The binder covers a stretch of β-strands and adjoining loops on a type IV pilus biogenesis protein from Rhodobacterales, or possibly one domain of that protein. Alanine, valine and isoleucine make up much of this surface, alongside histidine, glutamine and serine.

The target sequence: MTQSTPAPSNATTAQAATQENTLPLTGVTLIGTVIAPSGPTAFVRLARGAVKRVTPGDRINGAIVAAIGEGTLHLQRGSSVTALTMPGS

The starting binder, a nanobody of 119 residues: QVQLQESGGGLVQSGGSLRLSCAASRNTLRDTLIGWYRQAPGNQRELVASILDPYNILYVDSVKGRFTISRDIAENTVYLQMNSLNPEDTAVYYCKGVRYRGGREYSYWGKGTQVTVSS

Backbone model:
Amino acid sequence: MTQSTPAPSNATTAQAATQENTLPLTGVTLIGTVIAPSGPTAFVRLARGAVKRVTPGDRINGAIVAAIGEGTLHLQRGSSVTALTMPGS
Amino acid sequence: QVQLQESGGGLVQSGGSLRLSCAASRNTLRDTLIGWYRQAPGNQRELVASILDPYNILYVDSVKGRFTISRDIAENTVYLQMNSLNPEDTAVYYCKGVRYRGGREYSYWGKGTQVTVSS
Repeated sequence: MTQSTPAPSNATTAQAATQENTLPLTGVTLIGTVIAPSGPTAFVRLARGAVKRVTPGDRINGAIVAAIGEGTLHLQRGSSVTALTMPGS
Repeated sequence: QVQLQESGGGLVQSGGSLRLSCAASRNTLRDTLIGWYRQAPGNQRELVASILDPYNILYVDSVKGRFTISRDIAENTVYLQMNSLNPEDTAVYYCKGVRYRGGREYSYWGKGTQVTVSS
């Protein structure tokens, strides 16, 4: 059996270096935003590769989506806000 | 360098209304996520509502339908209209601004304003 059975690829496990902090958003990346009159939407790739569509008020790993701008996703946890930005930022 | 000043707190009867203001010292609201937070004695400071722009407004469930957040860019001020207040809304209310610029996060808190709702 290969270790690869549960963890399909190293690319998505971007790494030990930044995880373990308190493990809040490990492996979650912002892959797109749509700003429309009906409201903003963001698309995130979760650690296991699934894509989730979120709008303000939705949750990702316990954080609340506070705001979505062009290429930016603001996440609220407690009194802290963090941002995910499009790759390459 | 950016300073936030809350005002509008006070004592109000249950069922009443108050409007809080969060004034920024510089013309920076256009790119700033402003959040209102509250802290009751013995509790952690918690989010109440936030606004980046009219399409990016968040309310926590306990205040939906009772509180309205808005901003006035020309006045450099964010408001929190609080209606149908009840004693559980009693807390010090703080505003916080978060801005991303040049890949860096800048955040600033106001000093807080007391809201007391009597039964």

Numbering runs sequentially along each chain and follows no antibody scheme. Nothing here is measured; structures and binding effects alike are computed predictions.

At the outset, the binder's CDR2 loop lies over target residues Ile64 and Ala66 to Ile68, while CDR1 and CDR3 reach His74, Val81 and Ala83. Framework residues meet the target's Gln76 and Ser79. Each candidate carries replacements in the binder and is compared with the reference, the best design so far, which is initially the starting nanobody.

With tyrosine in place of Thr32, the modelled complex seems about as tightly bound. Neither side chain at this CDR1 position keeps steady contact with the target, so the ring apparently has nothing to engage. The neighbouring Leu33 loses touch with target Val81 at no evident cost. The reference stands.

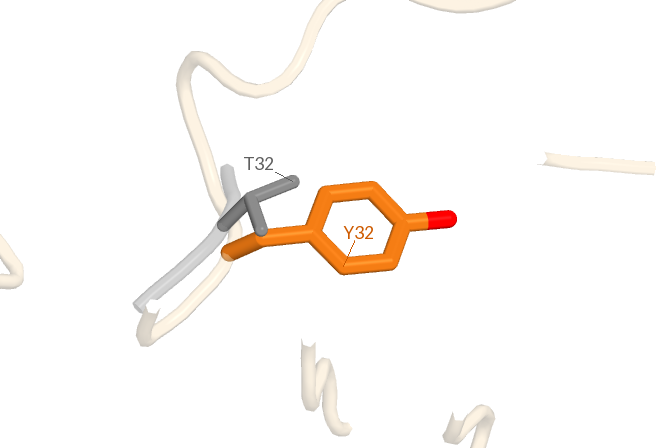
Tyrosine in place of Thr32, with no target residue near enough to draw; close-ups show the old side chain gray, the new one orange and target residues blue. Throughout, dashed lines are the polar contacts of just the one model drawn; the description keeps to bonds found in a majority of the models.

Next, aspartate in place of Leu58 is examined. Predicted binding is greatly diminished, and the replacement is dropped. In CDR2, the leucine rests against the target's Ile64 and Ala66, whereas the candidate cannot be placed reliably. A carboxylate on this nonpolar patch would probably shed water without finding a compensating partner.

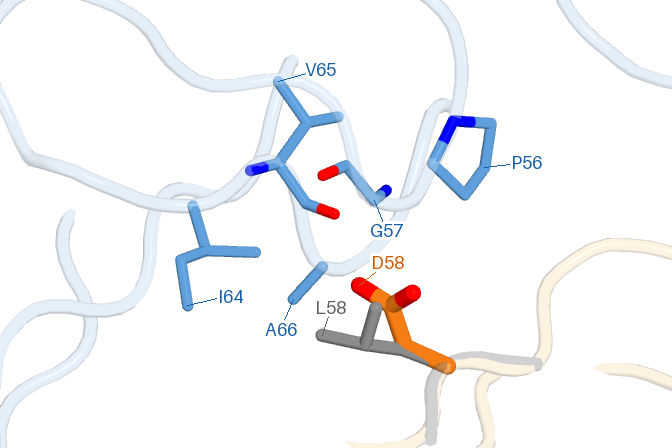
Aspartate in place of Leu58, laid onto the reference pose near target Ile64 and Ala66.

Glutamine in place of Glu105 is predicted to enhance affinity. The CDR3 glutamate only grazes target Val81, but the glutamine forms hydrogen bonds to the backbone of Val81 and Ala83. An amide can donate to backbone carbonyls, as a carboxylate cannot, which may explain the gain. The binder resettles, and its Tyr100 reaches target Thr85 while giving up His74 and a hydrogen bond to Ala83. This candidate becomes the reference.

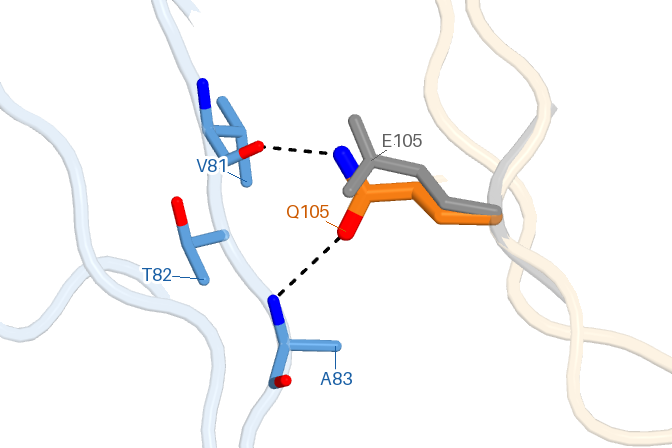
Glutamine in place of Glu105 beside target Val81, Thr82 and Ala83, with the old binder laid onto the new pose.

The candidate with valine in place of Leu58 is expected to gain affinity. Valine keeps the leucine's contact with target Ala66 and trades Ile64 for Pro56 and Gly57. A shorter, still nonpolar side chain seems to fit this patch more closely. Valine joins Gln105 in the reference.

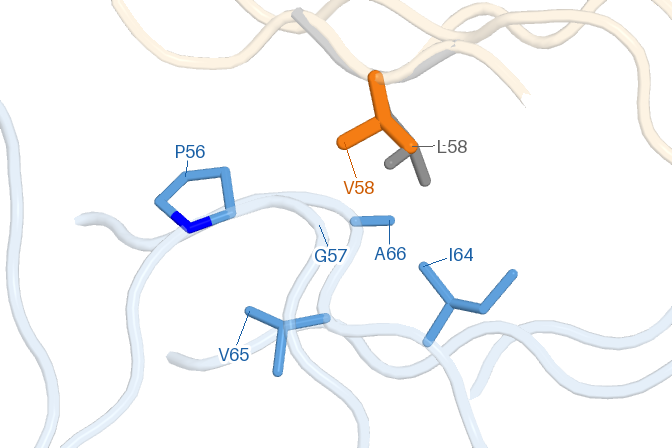
Valine in place of Leu58 among target Pro56, Gly57, Ile64 and Ala66.

Carrying tryptophan in place of Leu33 and aspartate in place of Ser50, the binder is predicted to attach far less firmly. Leu33 normally lies against the target's His74 and Val81, and Ser50 skims Ala66. No dependable binding arrangement emerges for the pair. Excess bulk, a charge beside alanine, or both could be responsible, and neither replacement is kept.

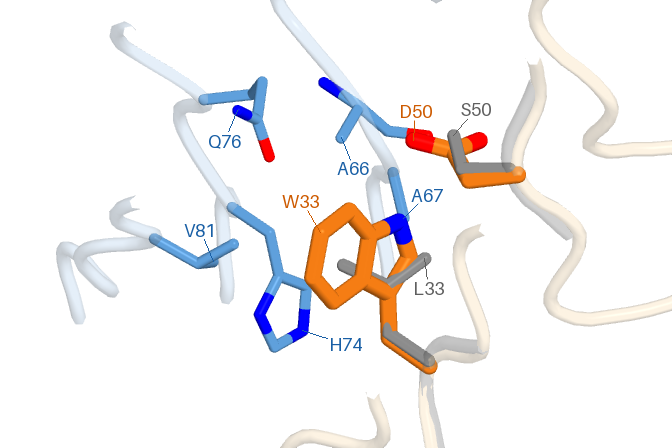
Tryptophan in place of Leu33 and aspartate in place of Ser50, laid onto the reference pose near target Ala66, His74 and Val81.

With tryptophan in place of Tyr55, the computed complex seems about equally tight. In the reference, this CDR2 tyrosine leans on target Pro40. The larger ring also covers Gly39 as the binder moves, but the added contact brings no clear benefit, and tyrosine stays.

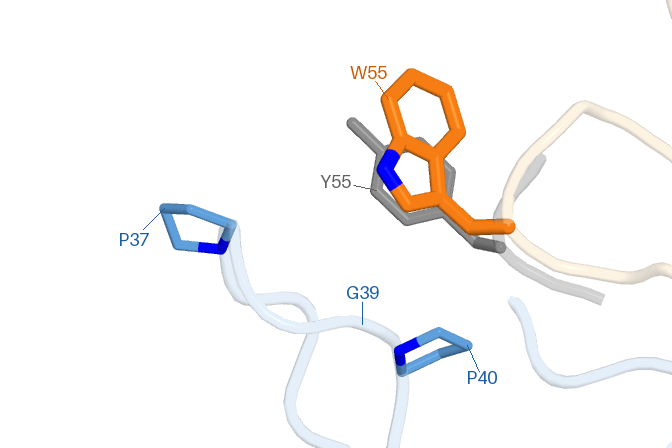
Tryptophan in place of Tyr55 near target Pro37, Gly39 and Pro40.

Here valine in place of Asn56 and isoleucine in place of Gln105 are examined together. Predicted binding falls steeply, and no convincing complex is found. Asn56 touches target Ala67 and hydrogen-bonds to the backbone of Ile68, while Gln105 bonds to that of Val81. Hydrocarbon side chains can form neither bond, a plausible cause, though the loss cannot be divided between the positions. Both amides stay.

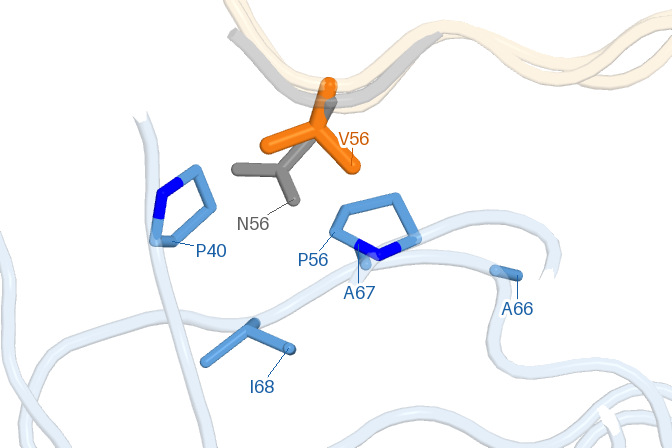
Valine in place of Asn56, laid onto the reference pose near target Ala67 and Ile68.

Leucine in place of Val98 reduces the computed affinity. Both side chains contact target Val81 from CDR3, so the contacts alone do not explain the decline. The binder does shift, perhaps to accommodate the longer side chain. Valine is retained.

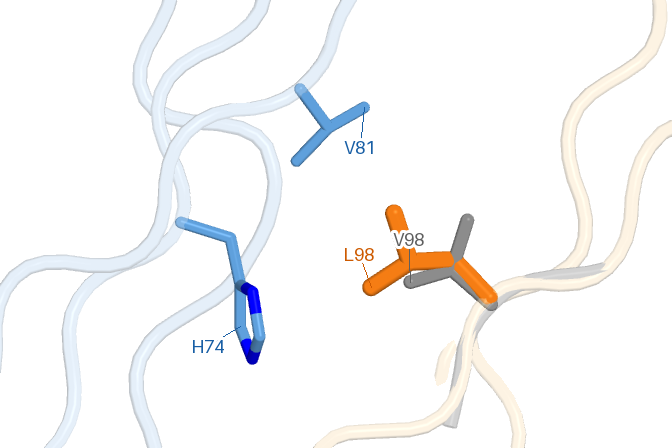
Leucine in place of Val98 near target His74 and Val81, with the old binder laid onto the new pose.

The candidate with phenylalanine in place of Leu33 is expected to lose a great deal of affinity. The ring keeps target Val81 but leaves His74 for Ala66 and Ala67, and the binder is displaced. The site seems to suit leucine better than an aromatic ring, consistent with the earlier tryptophan candidate. Leucine remains.

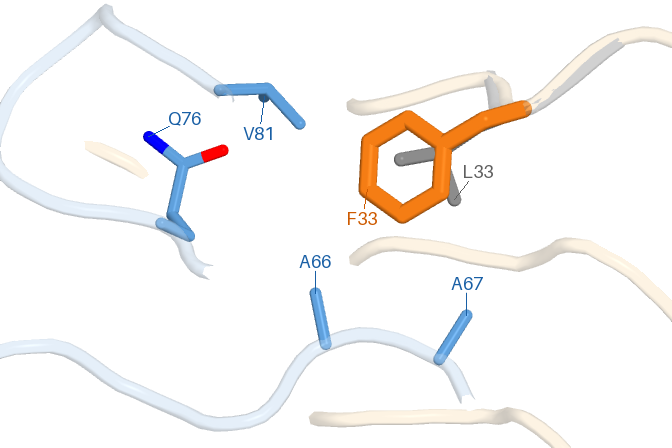
Phenylalanine in place of Leu33 near target Ala66, Ala67 and Val81, with the old binder laid onto the new pose.

Carrying histidine in place of Val58, the binder should attach much less firmly, according to the prediction. Histidine touches the target's Gly57 and Ile64 but loses Pro56 and Ala66. Elsewhere, binder Leu33 leaves Val81, while Tyr55 gains Pro37 and Gln105 gains Thr82. Like aspartate, the polar ring seems a poor match for this nonpolar patch, and valine stays.

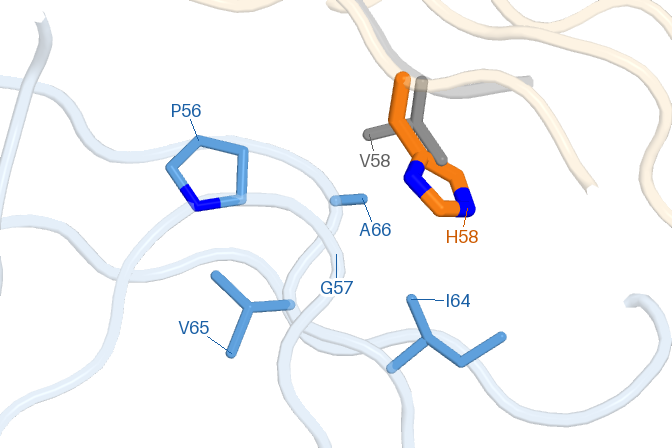
Histidine in place of Val58 among target Pro56, Gly57, Ile64 and Ala66.

With phenylalanine in place of Tyr55, the modelled complex seems roughly as tight as the reference. The binder adjusts, and the ring lies on target Gly39 instead of Pro40. The tyrosine hydroxyl appears dispensable, but the replacement offers no advantage and is not adopted.

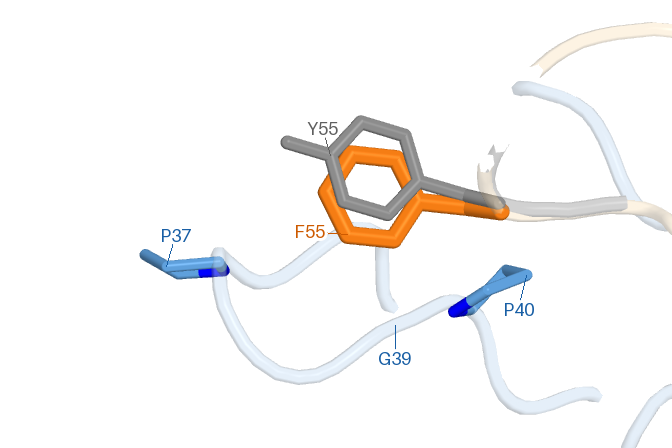
Phenylalanine in place of Tyr55 near target Gly39 and Pro40, with the old binder laid onto the new pose.

Methionine in place of Tyr55 is examined next. Predicted binding is essentially unaffected. With some repositioning of the binder, the flexible chain covers target Gly39 as well as Pro40, suggesting that this loop needs no aromatic partner. The reference is unchanged.

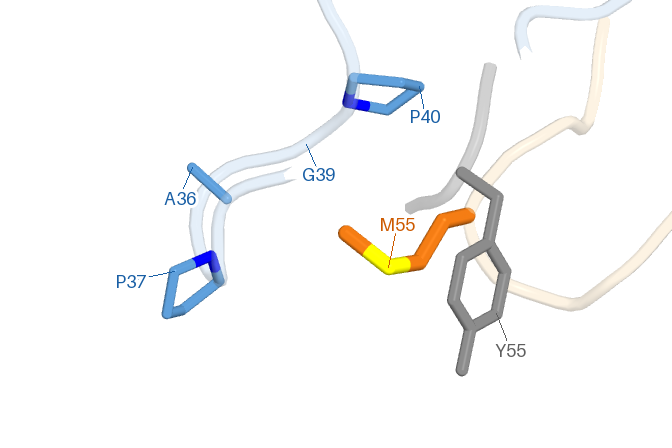
Methionine in place of Tyr55 near target Pro37, Gly39 and Pro40.

Histidine in place of Lys96 is an affinity-reducing replacement in the prediction. The CDR3 lysine hydrogen-bonds to the backbone of target Ser79, whereas histidine, probably too short for that, only brushes Ser79 and Val81. Binder Tyr37 also loses its hydrogen bond to target Gln76, and Leu33 its contact with Val81. Lysine is kept.

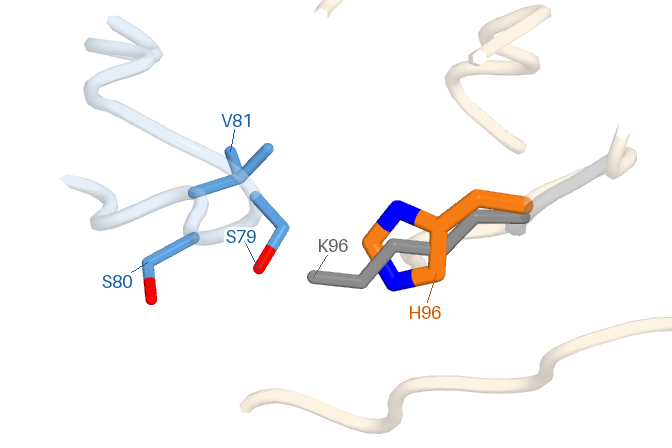
Histidine in place of Lys96 near target Ser79, Ser80 and Val81.

The candidate with valine in place of Tyr100 and aspartate in place of Ser107 is expected to gain affinity. Tyrosine rests on target Ala83, while valine only lightly meets His74, Ala83 and Thr85. Position 107, also in CDR3, has no lasting target contact before or after. The binder reseats, bringing its Arg45 against target Ser79 and Gln105 against Ala83. That closer fit may underlie the gain, but neither replacement can be credited alone. Both enter the reference.

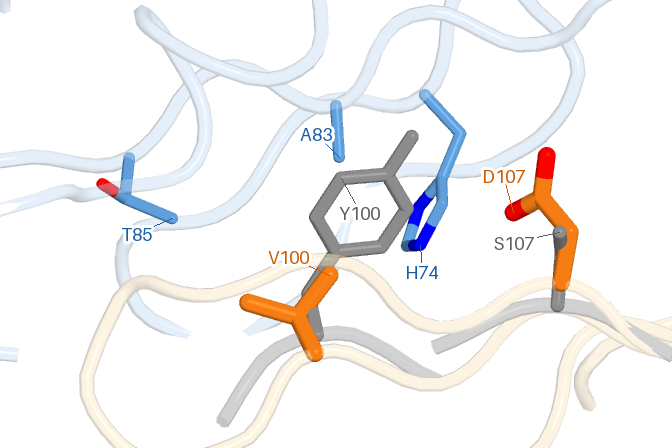
Valine in place of Tyr100 and aspartate in place of Ser107, with target His74, Ala83 and Thr85 and the old binder laid onto the new pose.

Carrying serine in place of Tyr55, the binder is predicted to attach with about equal firmness. It moves, and serine makes only glancing contact with the target's Pro40 and Pro56. Since losing the whole ring matters so little, this position probably contributes little. Tyrosine stays.

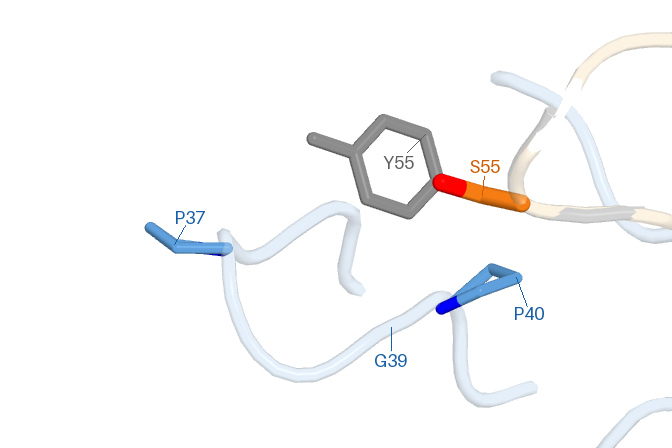
Serine in place of Tyr55 near target Pro37, Gly39 and Pro40.

With aspartate in place of both Gly102 and Gln105, the computed complex seems more loosely bound. Position 102 stays clear of steady contact. Asp105 lacks the glutamine's hydrogen bonds to the backbone of target Val81 and Ala83, and merely skims His74 and Ala83. As the binder shifts, its Val100 takes up His74 and Leu33 releases it. The lost bonds are a likely cause, echoing the original glutamate, though Asp102 may contribute. Neither is retained.

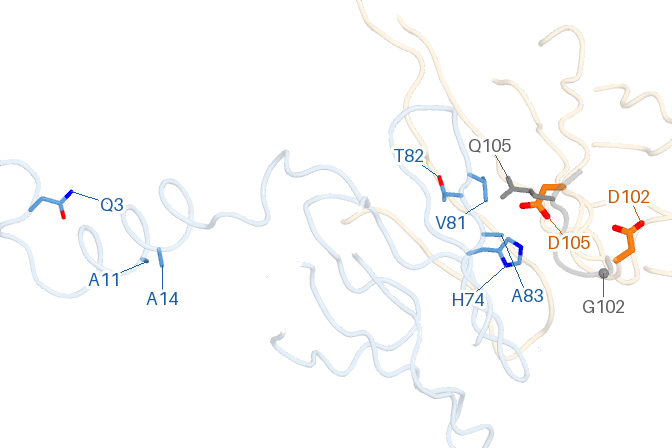
Aspartate in place of Gln105 and Gly102, with target residues including His74, Val81, Thr82 and Ala83.

Here aspartate in place of Leu52 is examined. Predicted binding is severely diminished. The CDR2 leucine covers target Ala67, and the candidate finds no reliable placement. Setting a charge against a methyl group in place of that hydrophobic contact is probably costly. Leucine remains.

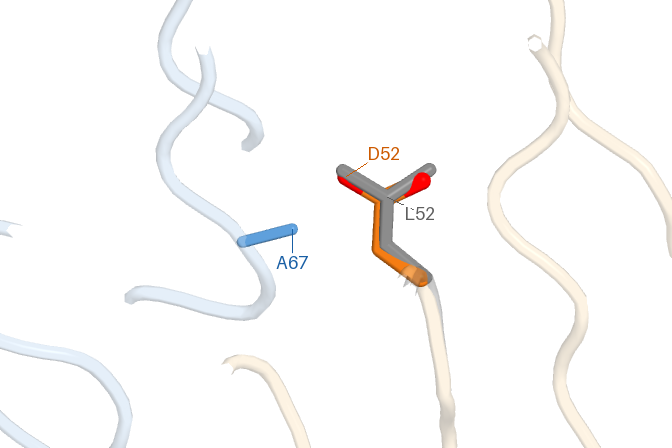
Aspartate in place of Leu52, laid onto the reference pose beside target Ala67.

Serine in place of Tyr55, combined with leucine in place of Arg99, is about neutral for computed affinity. The binder shifts, and serine again exchanges the contact with target Pro40 for a faint touch on Pro40 and Pro56. Neither side chain at CDR3 position 99 steadily engages the target, which may explain the tolerance. The reference holds.

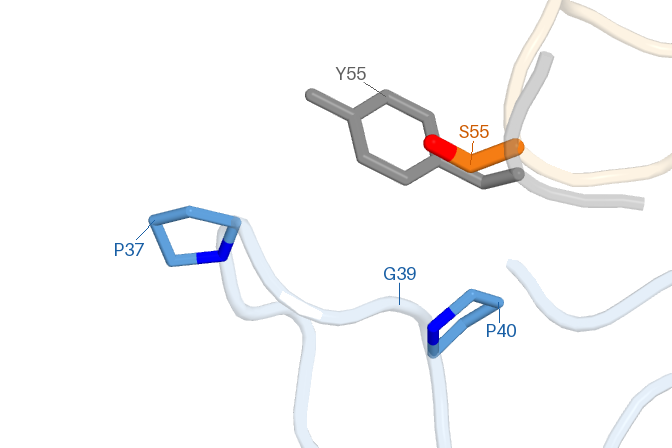
Serine in place of Tyr55, shown with target Pro37, Gly39 and Pro40.

The candidate with aspartate in place of Ser50 and isoleucine in place of Val58 is expected to lose affinity heavily. Ser50 borders target Ala66, and Val58 sits against Pro56, Gly57 and Ala66, but the new pair yields no trustworthy complex. Aspartate is the likelier cause, since it features in another steep decline and position 58 accommodates both leucine and valine. Neither replacement is tested alone, however, and neither is kept.

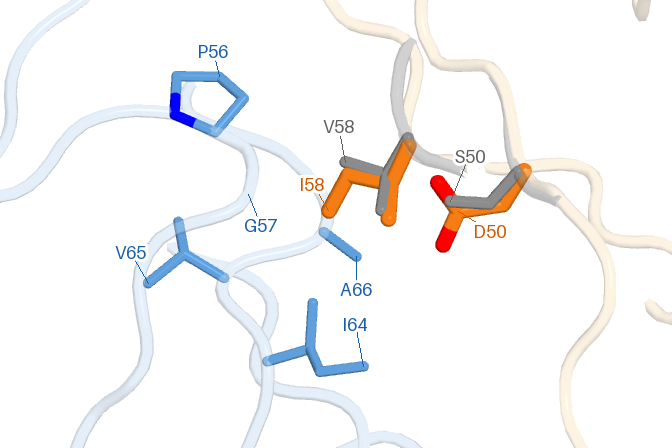
Isoleucine in place of Val58 and aspartate in place of Ser50, laid onto the reference pose near target Pro56, Gly57 and Ala66.

The best design overall carries Val58, Val100, Gln105 and Asp107. It is predicted to bind far better than the starting nanobody, with a confidently modelled interface.

Its sequence: QVQLQESGGGLVQSGGSLRLSCAASRNTLRDTLIGWYRQAPGNQRELVASILDPYNIVYVDSVKGRFTISRDIAENTVYLQMNSLNPEDTAVYYCKGVRVRGGRQYDYWGKGTQVTVSS

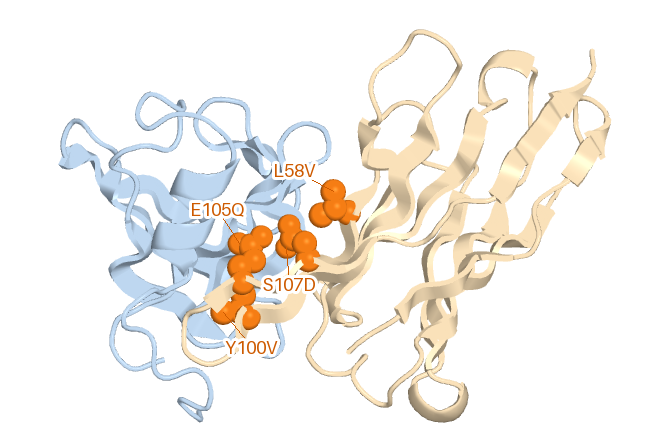
The whole final complex, with the target pale blue, the binder pale orange and side chains that differ from the start as orange spheres.

For this target, the predictions favor modestly sized aliphatic side chains over the nonpolar patches: binder Leu33 on His74 and Val81, Leu52 on Ala67, Val58 on Pro56, Gly57 and Ala66, and Val98 on Val81. They also favor hydrogen-bond donors that reach the target's backbone, namely Gln105 at Val81 and Ala83, Lys96 at Ser79 and, less directly tested, Asn56 at Ile68. Framework residues Tyr37, Arg45, Leu47 and Trp109, never varied, complete the interface around target Gln76 and Ser79. Val100 and Asp107 are supported only as a pair, while binder positions 32, 55 and 99 appear permissive.

The predictions argue against aspartate at binder positions 52 and 58, and probably 50, and against an acid at 105. They likewise disfavor histidine at 58 or 96 and extra bulk at 33 or 98, even where the larger side chain stays in contact with the target.